# Reshaping a minibinder against a Halobacteriales thioredoxin

The target is a thiol reductase thioredoxin from unclassified Halobacteriales: MSVRLKDFYADWCGPCKTQDPILEEVEEDWEAVEFQKVNVDEQQETANEYQVRSLPTLVVENDEGVVERFIGVTQRDDIETALERASA

The starting design is a 90-residue minibinder: NMEEEAIETFKSIVERLSKEDARELLEIIEDFEENGSESQRDVLISALGFKLRQVGFSIEEVKKFPEYFEELDFEVMLEIFKELLEEKLQ

Predicted structure:
Amino acid sequence: MSVRLKDFYADWCGPCKTQDPILEEVEEDWEAVEFQKVNVDEQQETANEYQVRSLPTLVVENDEGVVERFIGVTQRDDIETALERASA
Amino acid sequence: NMEEEAIETFKSIVERLSKEDARELLEIIEDFEENGSESQRDVLISALGFKLRQVGFSIEEVKKFPEYFEELDFEVMLEIFKELLEEKLQ
């Protein structure tokens, strides 16, 4: 099962900077998950595809589709719970 | 001072908006006032910034916008911006 986490952000988004270190810590423990950063100003088509309308937005997905969507700064425990479900 | 700068920036933004775009921004604010919580203030600010980027405001123009809500009284700044949008629609 291929598990991916998309982190939708923009340079003008202050809370996105708060999210960054949280994701870095999660990534250290979840090496099988692909962490993808999506700058919404550079990848507008992707942001539209995922219907992103506010930031930060995290999307956890696997080969079956979107597993979980988080709006706003999201803590490690919630992220990891979604990653566990996506991996199952 | 920063409050005066924020008001001038909000006025400049609103003057450049179409009425349609101003209505959409107002709807985002009104939805937050009806359905949002204080923990979602950052989500509101980013949604407003996202919309401004979509209508064509540059990154430089949008970059200071969130700071006014974060550094000053959030409720006062939001009410000022909302009132300017409402005046645009009159």

The site lies around the target's W12 and P15, in the WCGPC motif typical of thioredoxins, and extends to V40, D41, the V52 to L55 loop and I71. The binder meets it with helices 3 and 4. All structures and binding outcomes here come from computer prediction, and none has been measured.

Each variant makes one replacement in the current lead, the best design so far, and is compared with it. The starting design is the first lead.

## 1. I59->V

The binder's I59, in helix 4, rests against the target's D41. Does I59->V leave the predicted affinity intact?

Yes, it stays about the same. Valine is one carbon smaller and still reaches D41, so the extra carbon of isoleucine seems to add little. With nothing gained, the starting design remains the current lead.

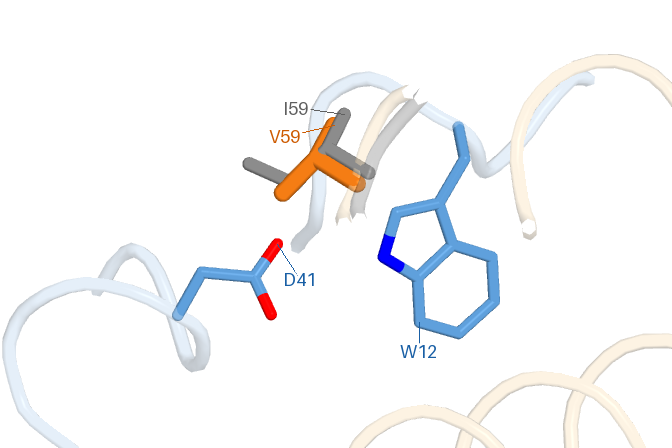
Binder replacement I59->V beside target W12 and D41, with the old side chain in gray, the new one in orange and the target's residues in blue. Here and below, any dashes link polar atoms that lie close in one sampled model; the text follows the consensus of the predictions, so the two can differ.

## 2. V43->Q

In helix 3, the binder's V43 makes a nonpolar contact with the target's I71. Does V43->Q render the binder less effective in the model?

Yes, it is predicted to be less effective. The variant has no reliable placement on the target, so its contacts cannot be read. A longer, polar glutamine is plausibly a poor partner for isoleucine, which offers its amide no hydrogen bond. V43 stays.

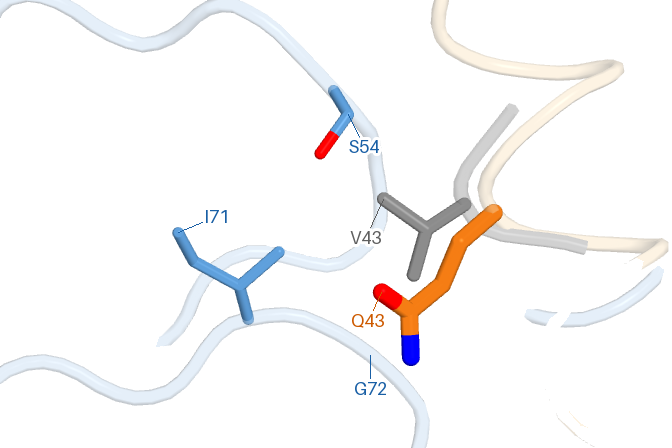
Binder replacement V43->Q with target S54, I71 and G72.

## 3. K63->N

The binder's K63, in helix 4, only grazes the target's W12. If we make K63->N, do we lose predicted affinity?

Yes, it falls, and the model no longer settles on a trustworthy complex. So faint an original contact does not explain the loss well. Lysine's long chain or positive charge may be useful near the tryptophan ring, and asparagine has neither. The current lead is unchanged.

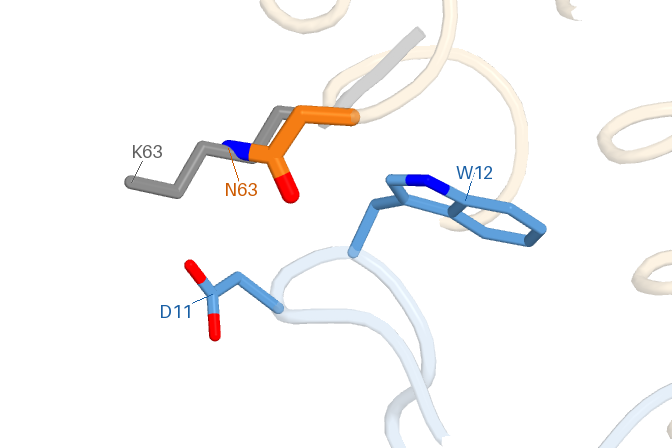
Binder replacement K63->N with target D11 and W12.

## 4. F50->V

The binder's F50, in helix 3, lies against the target's V40, V52, R53 and L55. Is the F50->V variant predicted to be a stronger binder?

Yes, much stronger. Valine keeps the target's R53 and L55, gives up V40 and V52, and picks up W12, while the binder's own R53 loses its contact with W12. The aromatic ring may have been too bulky or rigid for this spot, with an aliphatic side chain letting the helix settle more comfortably. This variant becomes the current lead.

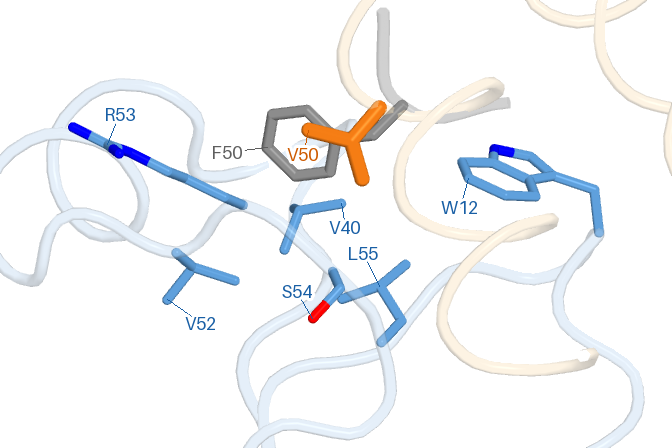
Binder replacement F50->V among target W12, V40, V52, R53, S54 and L55.

## 5. K63->E

In the new lead, the binder's K63 lies along the target's W12. Would K63->E make the binder better?

Probably not; it looks worse in the prediction. Glutamate only brushes W12. Like asparagine, it is shorter than lysine and lacks the positive charge, so both results fit the idea that a long, cationic side chain suits the electron-rich indole ring. They do not separate length from charge. K63 is retained.

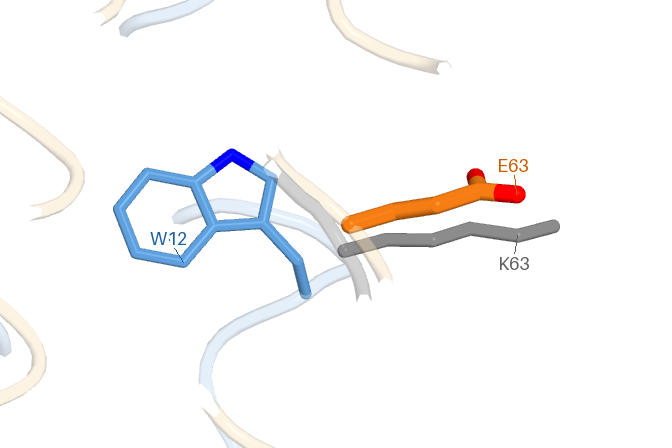
Binder replacement K63->E next to target W12.

## 6. E70->Q

The binder's E70, further along helix 4, is only just in touch with the target's P15. Would E70->Q likely compromise the binder's hold?

Unlikely; the predicted hold stays about the same. Glutamine makes no lasting contact with the target. The position appears peripheral, and its negative charge seems to matter little. The current lead keeps E70.

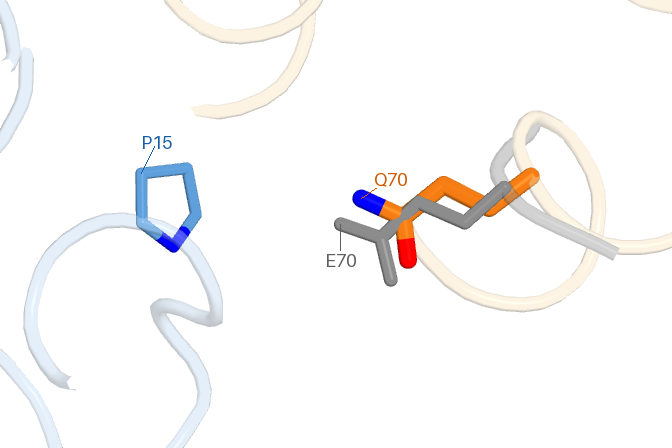
Binder replacement E70->Q near target P15.

## 7. I59->M

The binder's I59 still sits against the target's D41. Does I59->M leave the computed affinity intact?

No, it drops sharply. Methionine also contacts D41, and the binder's R53 regains the contact with the target's W12 that it had in the starting design. These contacts alone do not account for so large a loss. Since valine was tolerated here, although in the earlier lead, the position may prefer a compact, branched side chain to a long, flexible one. I59 stays.

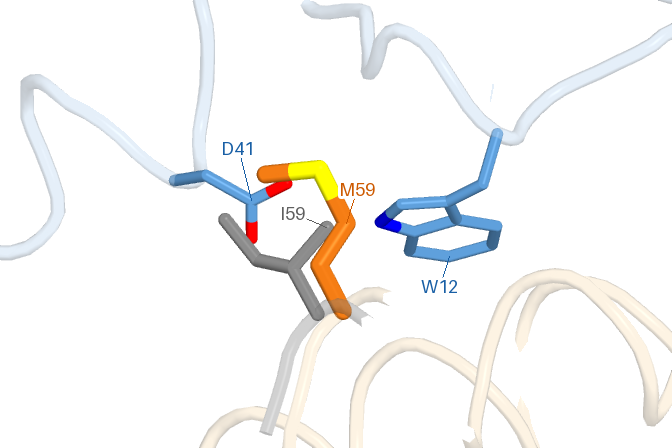
Binder replacement I59->M with target W12 and D41.

## 8. R53->V

The binder's R53, in helix 3, forms a salt bridge with the target's D41. Does R53->V render the binder less effective in the model?

Yes, its predicted binding is far weaker. Valine touches the target's Q44 instead, and the binder's Q54 gains a hydrogen bond to the target's N48. Neither appears to make up for the lost charge pair, which a short nonpolar side chain cannot form. The variant is set aside.

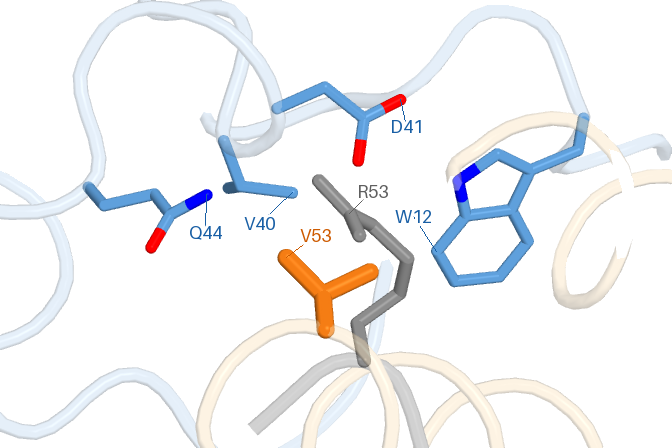
Binder replacement R53->V with target W12, V40, D41 and Q44.

## 9. D42->V

The binder's D42, in helix 3, sits against the target's P15. If we make D42->V, do we lose modelled affinity?

Yes, a great deal, and the model cannot place the variant with any certainty. A nonpolar residue might seem a natural neighbor for proline, and there are no dependable contacts to show why it fares badly. Aspartate's charge may matter, or valine's branching next to the backbone may fit this part of the helix poorly. D42 remains.

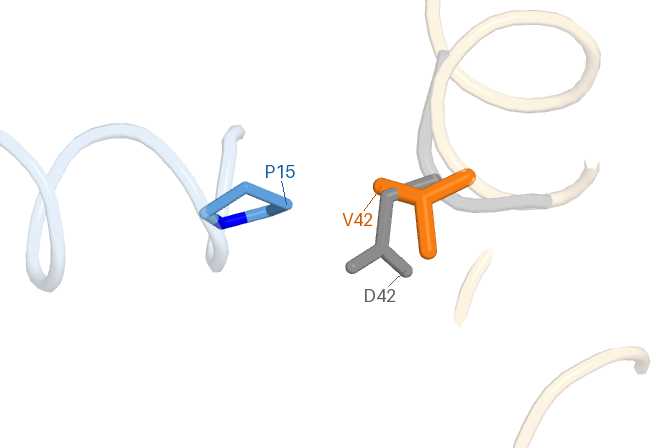
Binder replacement D42->V beside target P15.

## 10. A47->D

The binder's A47, in helix 3, makes only glancing contact with the target's R53 and S54. Is the A47->D variant a stronger binder in the prediction?

No, it is predicted to be far weaker. Aspartate gains a hydrogen bond to the target's S54, but its neighbors pay for it: the binder's V43 loses the target's I71, and the binder's S46 no longer packs against the target's S54 and L55. The larger, charged side chain probably pushes this stretch of helix out of position, costing more than the new bond returns. The current lead keeps alanine.

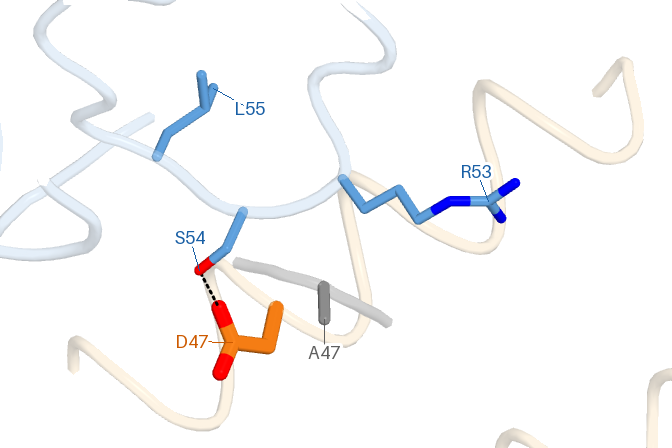
Binder replacement A47->D with target R53, S54 and L55.

## 11. P66->V

The binder's P66, in helix 4, scarcely reaches the target's W12. Would P66->V make the binder better?

Probably, yes; predicted binding improves. Valine makes proper contact with W12, joining the binder's V50, V62 and K63 around the ring. Better nonpolar cover for the tryptophan is a likely reason. Removing proline may also steady the helix, since proline lacks the backbone NH used in helical hydrogen bonds. The variant, carrying both F50->V and P66->V, becomes the current lead.

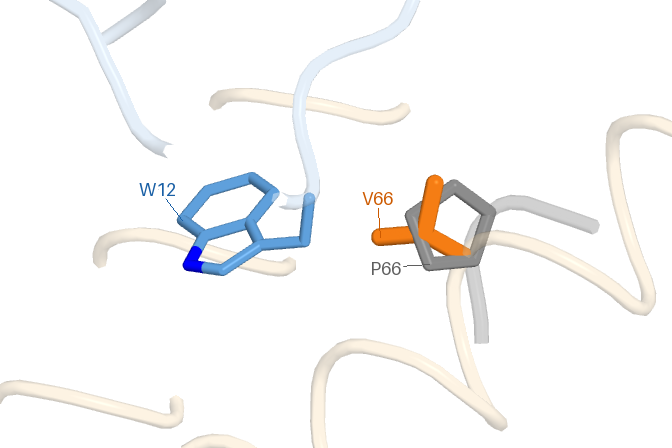
Binder replacement P66->V next to target W12.

## 12. S46->R

The binder's S46, in helix 3, nestles against the target's S54 and L55 and forms a hydrogen bond to the backbone of L55. Would S46->R likely compromise the binder's hold?

Yes, the predicted hold is severely weakened, and no convincing arrangement of the two proteins emerges. Serine can bond to the target's backbone at very close range. Arginine is probably much too large for that space and would be unlikely to reproduce the bond. S46 is kept.

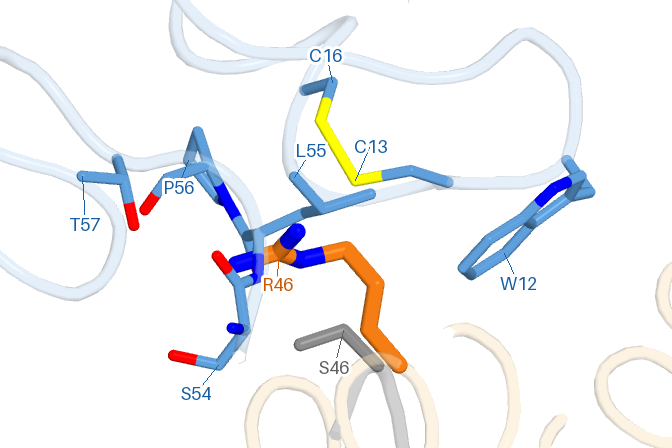
Binder replacement S46->R, laid onto the earlier design's pose, with target W12, C13, C16, S54, L55, P56 and T57.

## 13. V50->L

The binder's V50 contacts the target's W12, R53 and L55. Does V50->L leave the predicted affinity intact?

Yes, it is about level with that of the current lead. Leucine keeps those partners and adds the target's V40, V52 and S54, yet the wider contact brings no clear benefit. Leucine reaches V40 and V52 as phenylalanine did, so touching them is unlikely to have been the ring's drawback. The position seems to accept aliphatic side chains of either size. Valine stays.

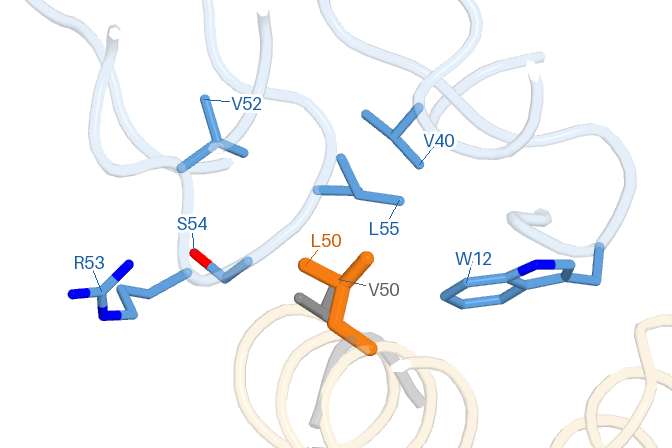
Binder replacement V50->L among target W12, V40, V52, R53, S54 and L55.

## 14. R53->Q

In the current lead, the binder's R53 both leans on the target's D41 and forms a salt bridge with it. Does R53->Q render the binder less effective in the model?

Yes, predicted binding weakens. Glutamine forms a hydrogen bond to the backbone of the target's V40 and touches its Q44, but leaves D41 behind. As with valine, contacts made elsewhere seem a poor exchange for the charge pair. Arginine is retained.

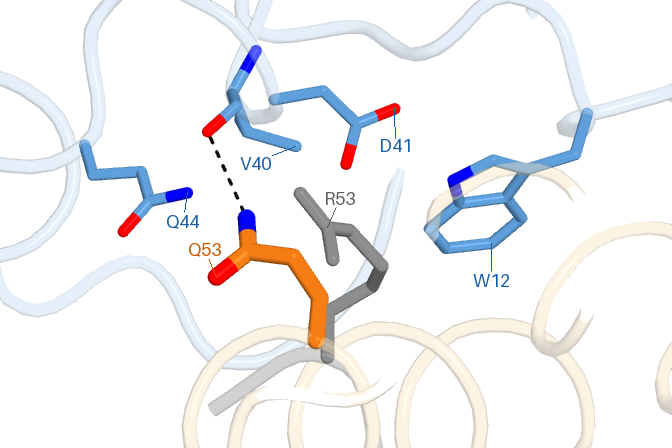
Binder replacement R53->Q with target W12, V40, D41 and Q44.

## 15. G49->L

The binder's G49, in helix 3, has only a marginal contact with the target's W12. If we make G49->L, do we lose computed affinity?

Yes, it falls steeply. Leucine does pack against W12, as the binder's I59 now does too. However, the binder's V66 loses W12, and its R53 and I59 no longer pack against the target's D41. Glycine probably leaves room that the tryptophan needs, and filling it disturbs the surrounding fit. The current lead stands.

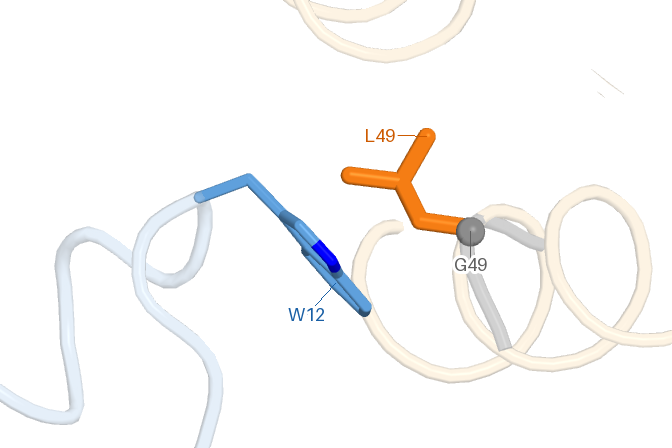
Binder replacement G49->L beside target W12.

## 16. R53->H

The binder's R53 remains paired with the target's D41 through its salt bridge. Is the R53->H variant predicted to be a stronger binder?

No, it is weaker. Histidine stays against D41 and forms hydrogen bonds to both D41 and the target's Q44, while the binder's S46 gains a contact with the target's W12. Histidine is shorter than arginine and mostly uncharged at neutral pH. Valine, glutamine and histidine all lose the salt bridge and all fare worse, which suggests that the charge pair itself matters. R53 stays.

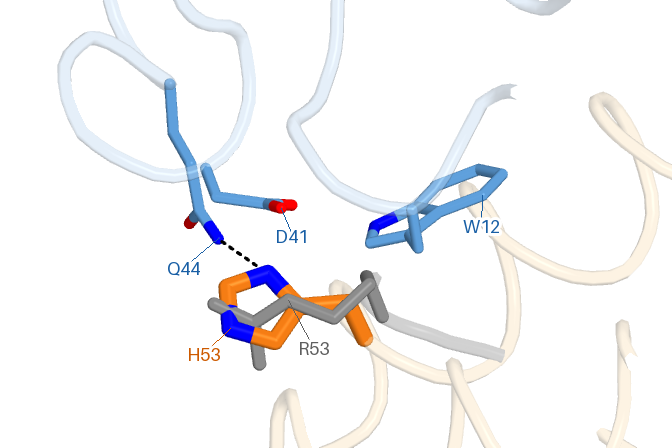
Binder replacement R53->H with target W12, D41 and Q44.

## What does this target want from a binder?

The best design is variant 11, which carries F50->V and P66->V. It is predicted to bind far better than the starting design, and its interface is modelled with confidence.

Its sequence is: NMEEEAIETFKSIVERLSKEDARELLEIIEDFEENGSESQRDVLISALGVKLRQVGFSIEEVKKFVEYFEELDFEVMLEIFKELLEEKLQ

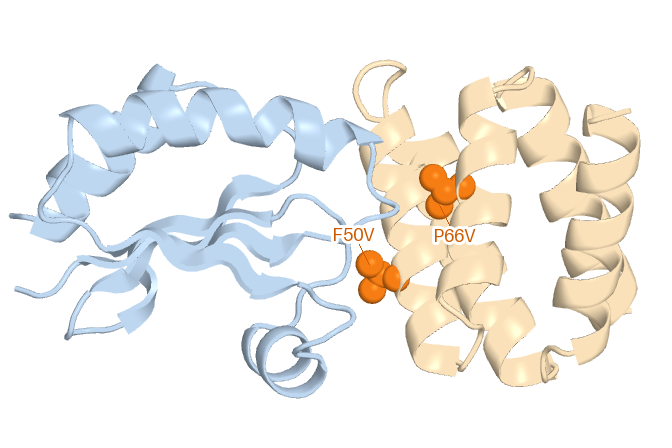
The whole final complex, with the target in pale blue, the binder in pale orange and the side chains that differ from the start as orange spheres.

The predictions favor a close, uncrowded fit around the target's W12. On the binder, that means valine or leucine at 50 in preference to phenylalanine, valine at 66 in preference to proline, lysine at 63 and glycine at 49. The binder's V62 also contacts the ring, but is untested.

At the target's D41, they favor a salt bridge from the binder's R53, with isoleucine or possibly valine at 59. Along the target's S54 and L55, they favor small binder residues: S46 for its hydrogen bond to the backbone, and A47 beside it. The binder's V43 against the target's I71 and its D42 against the target's P15 are both worth keeping, while binder position 70 tolerates glutamine.

The predictions argue against bulk at binder positions 46 and 49, aspartate at 47, methionine at 59, glutamine at 43, valine at 42, and giving up the positive side chains at 53 and 63. A new contact is no guarantee of improvement here: several variants gain one, lose others nearby, and are predicted to bind worse.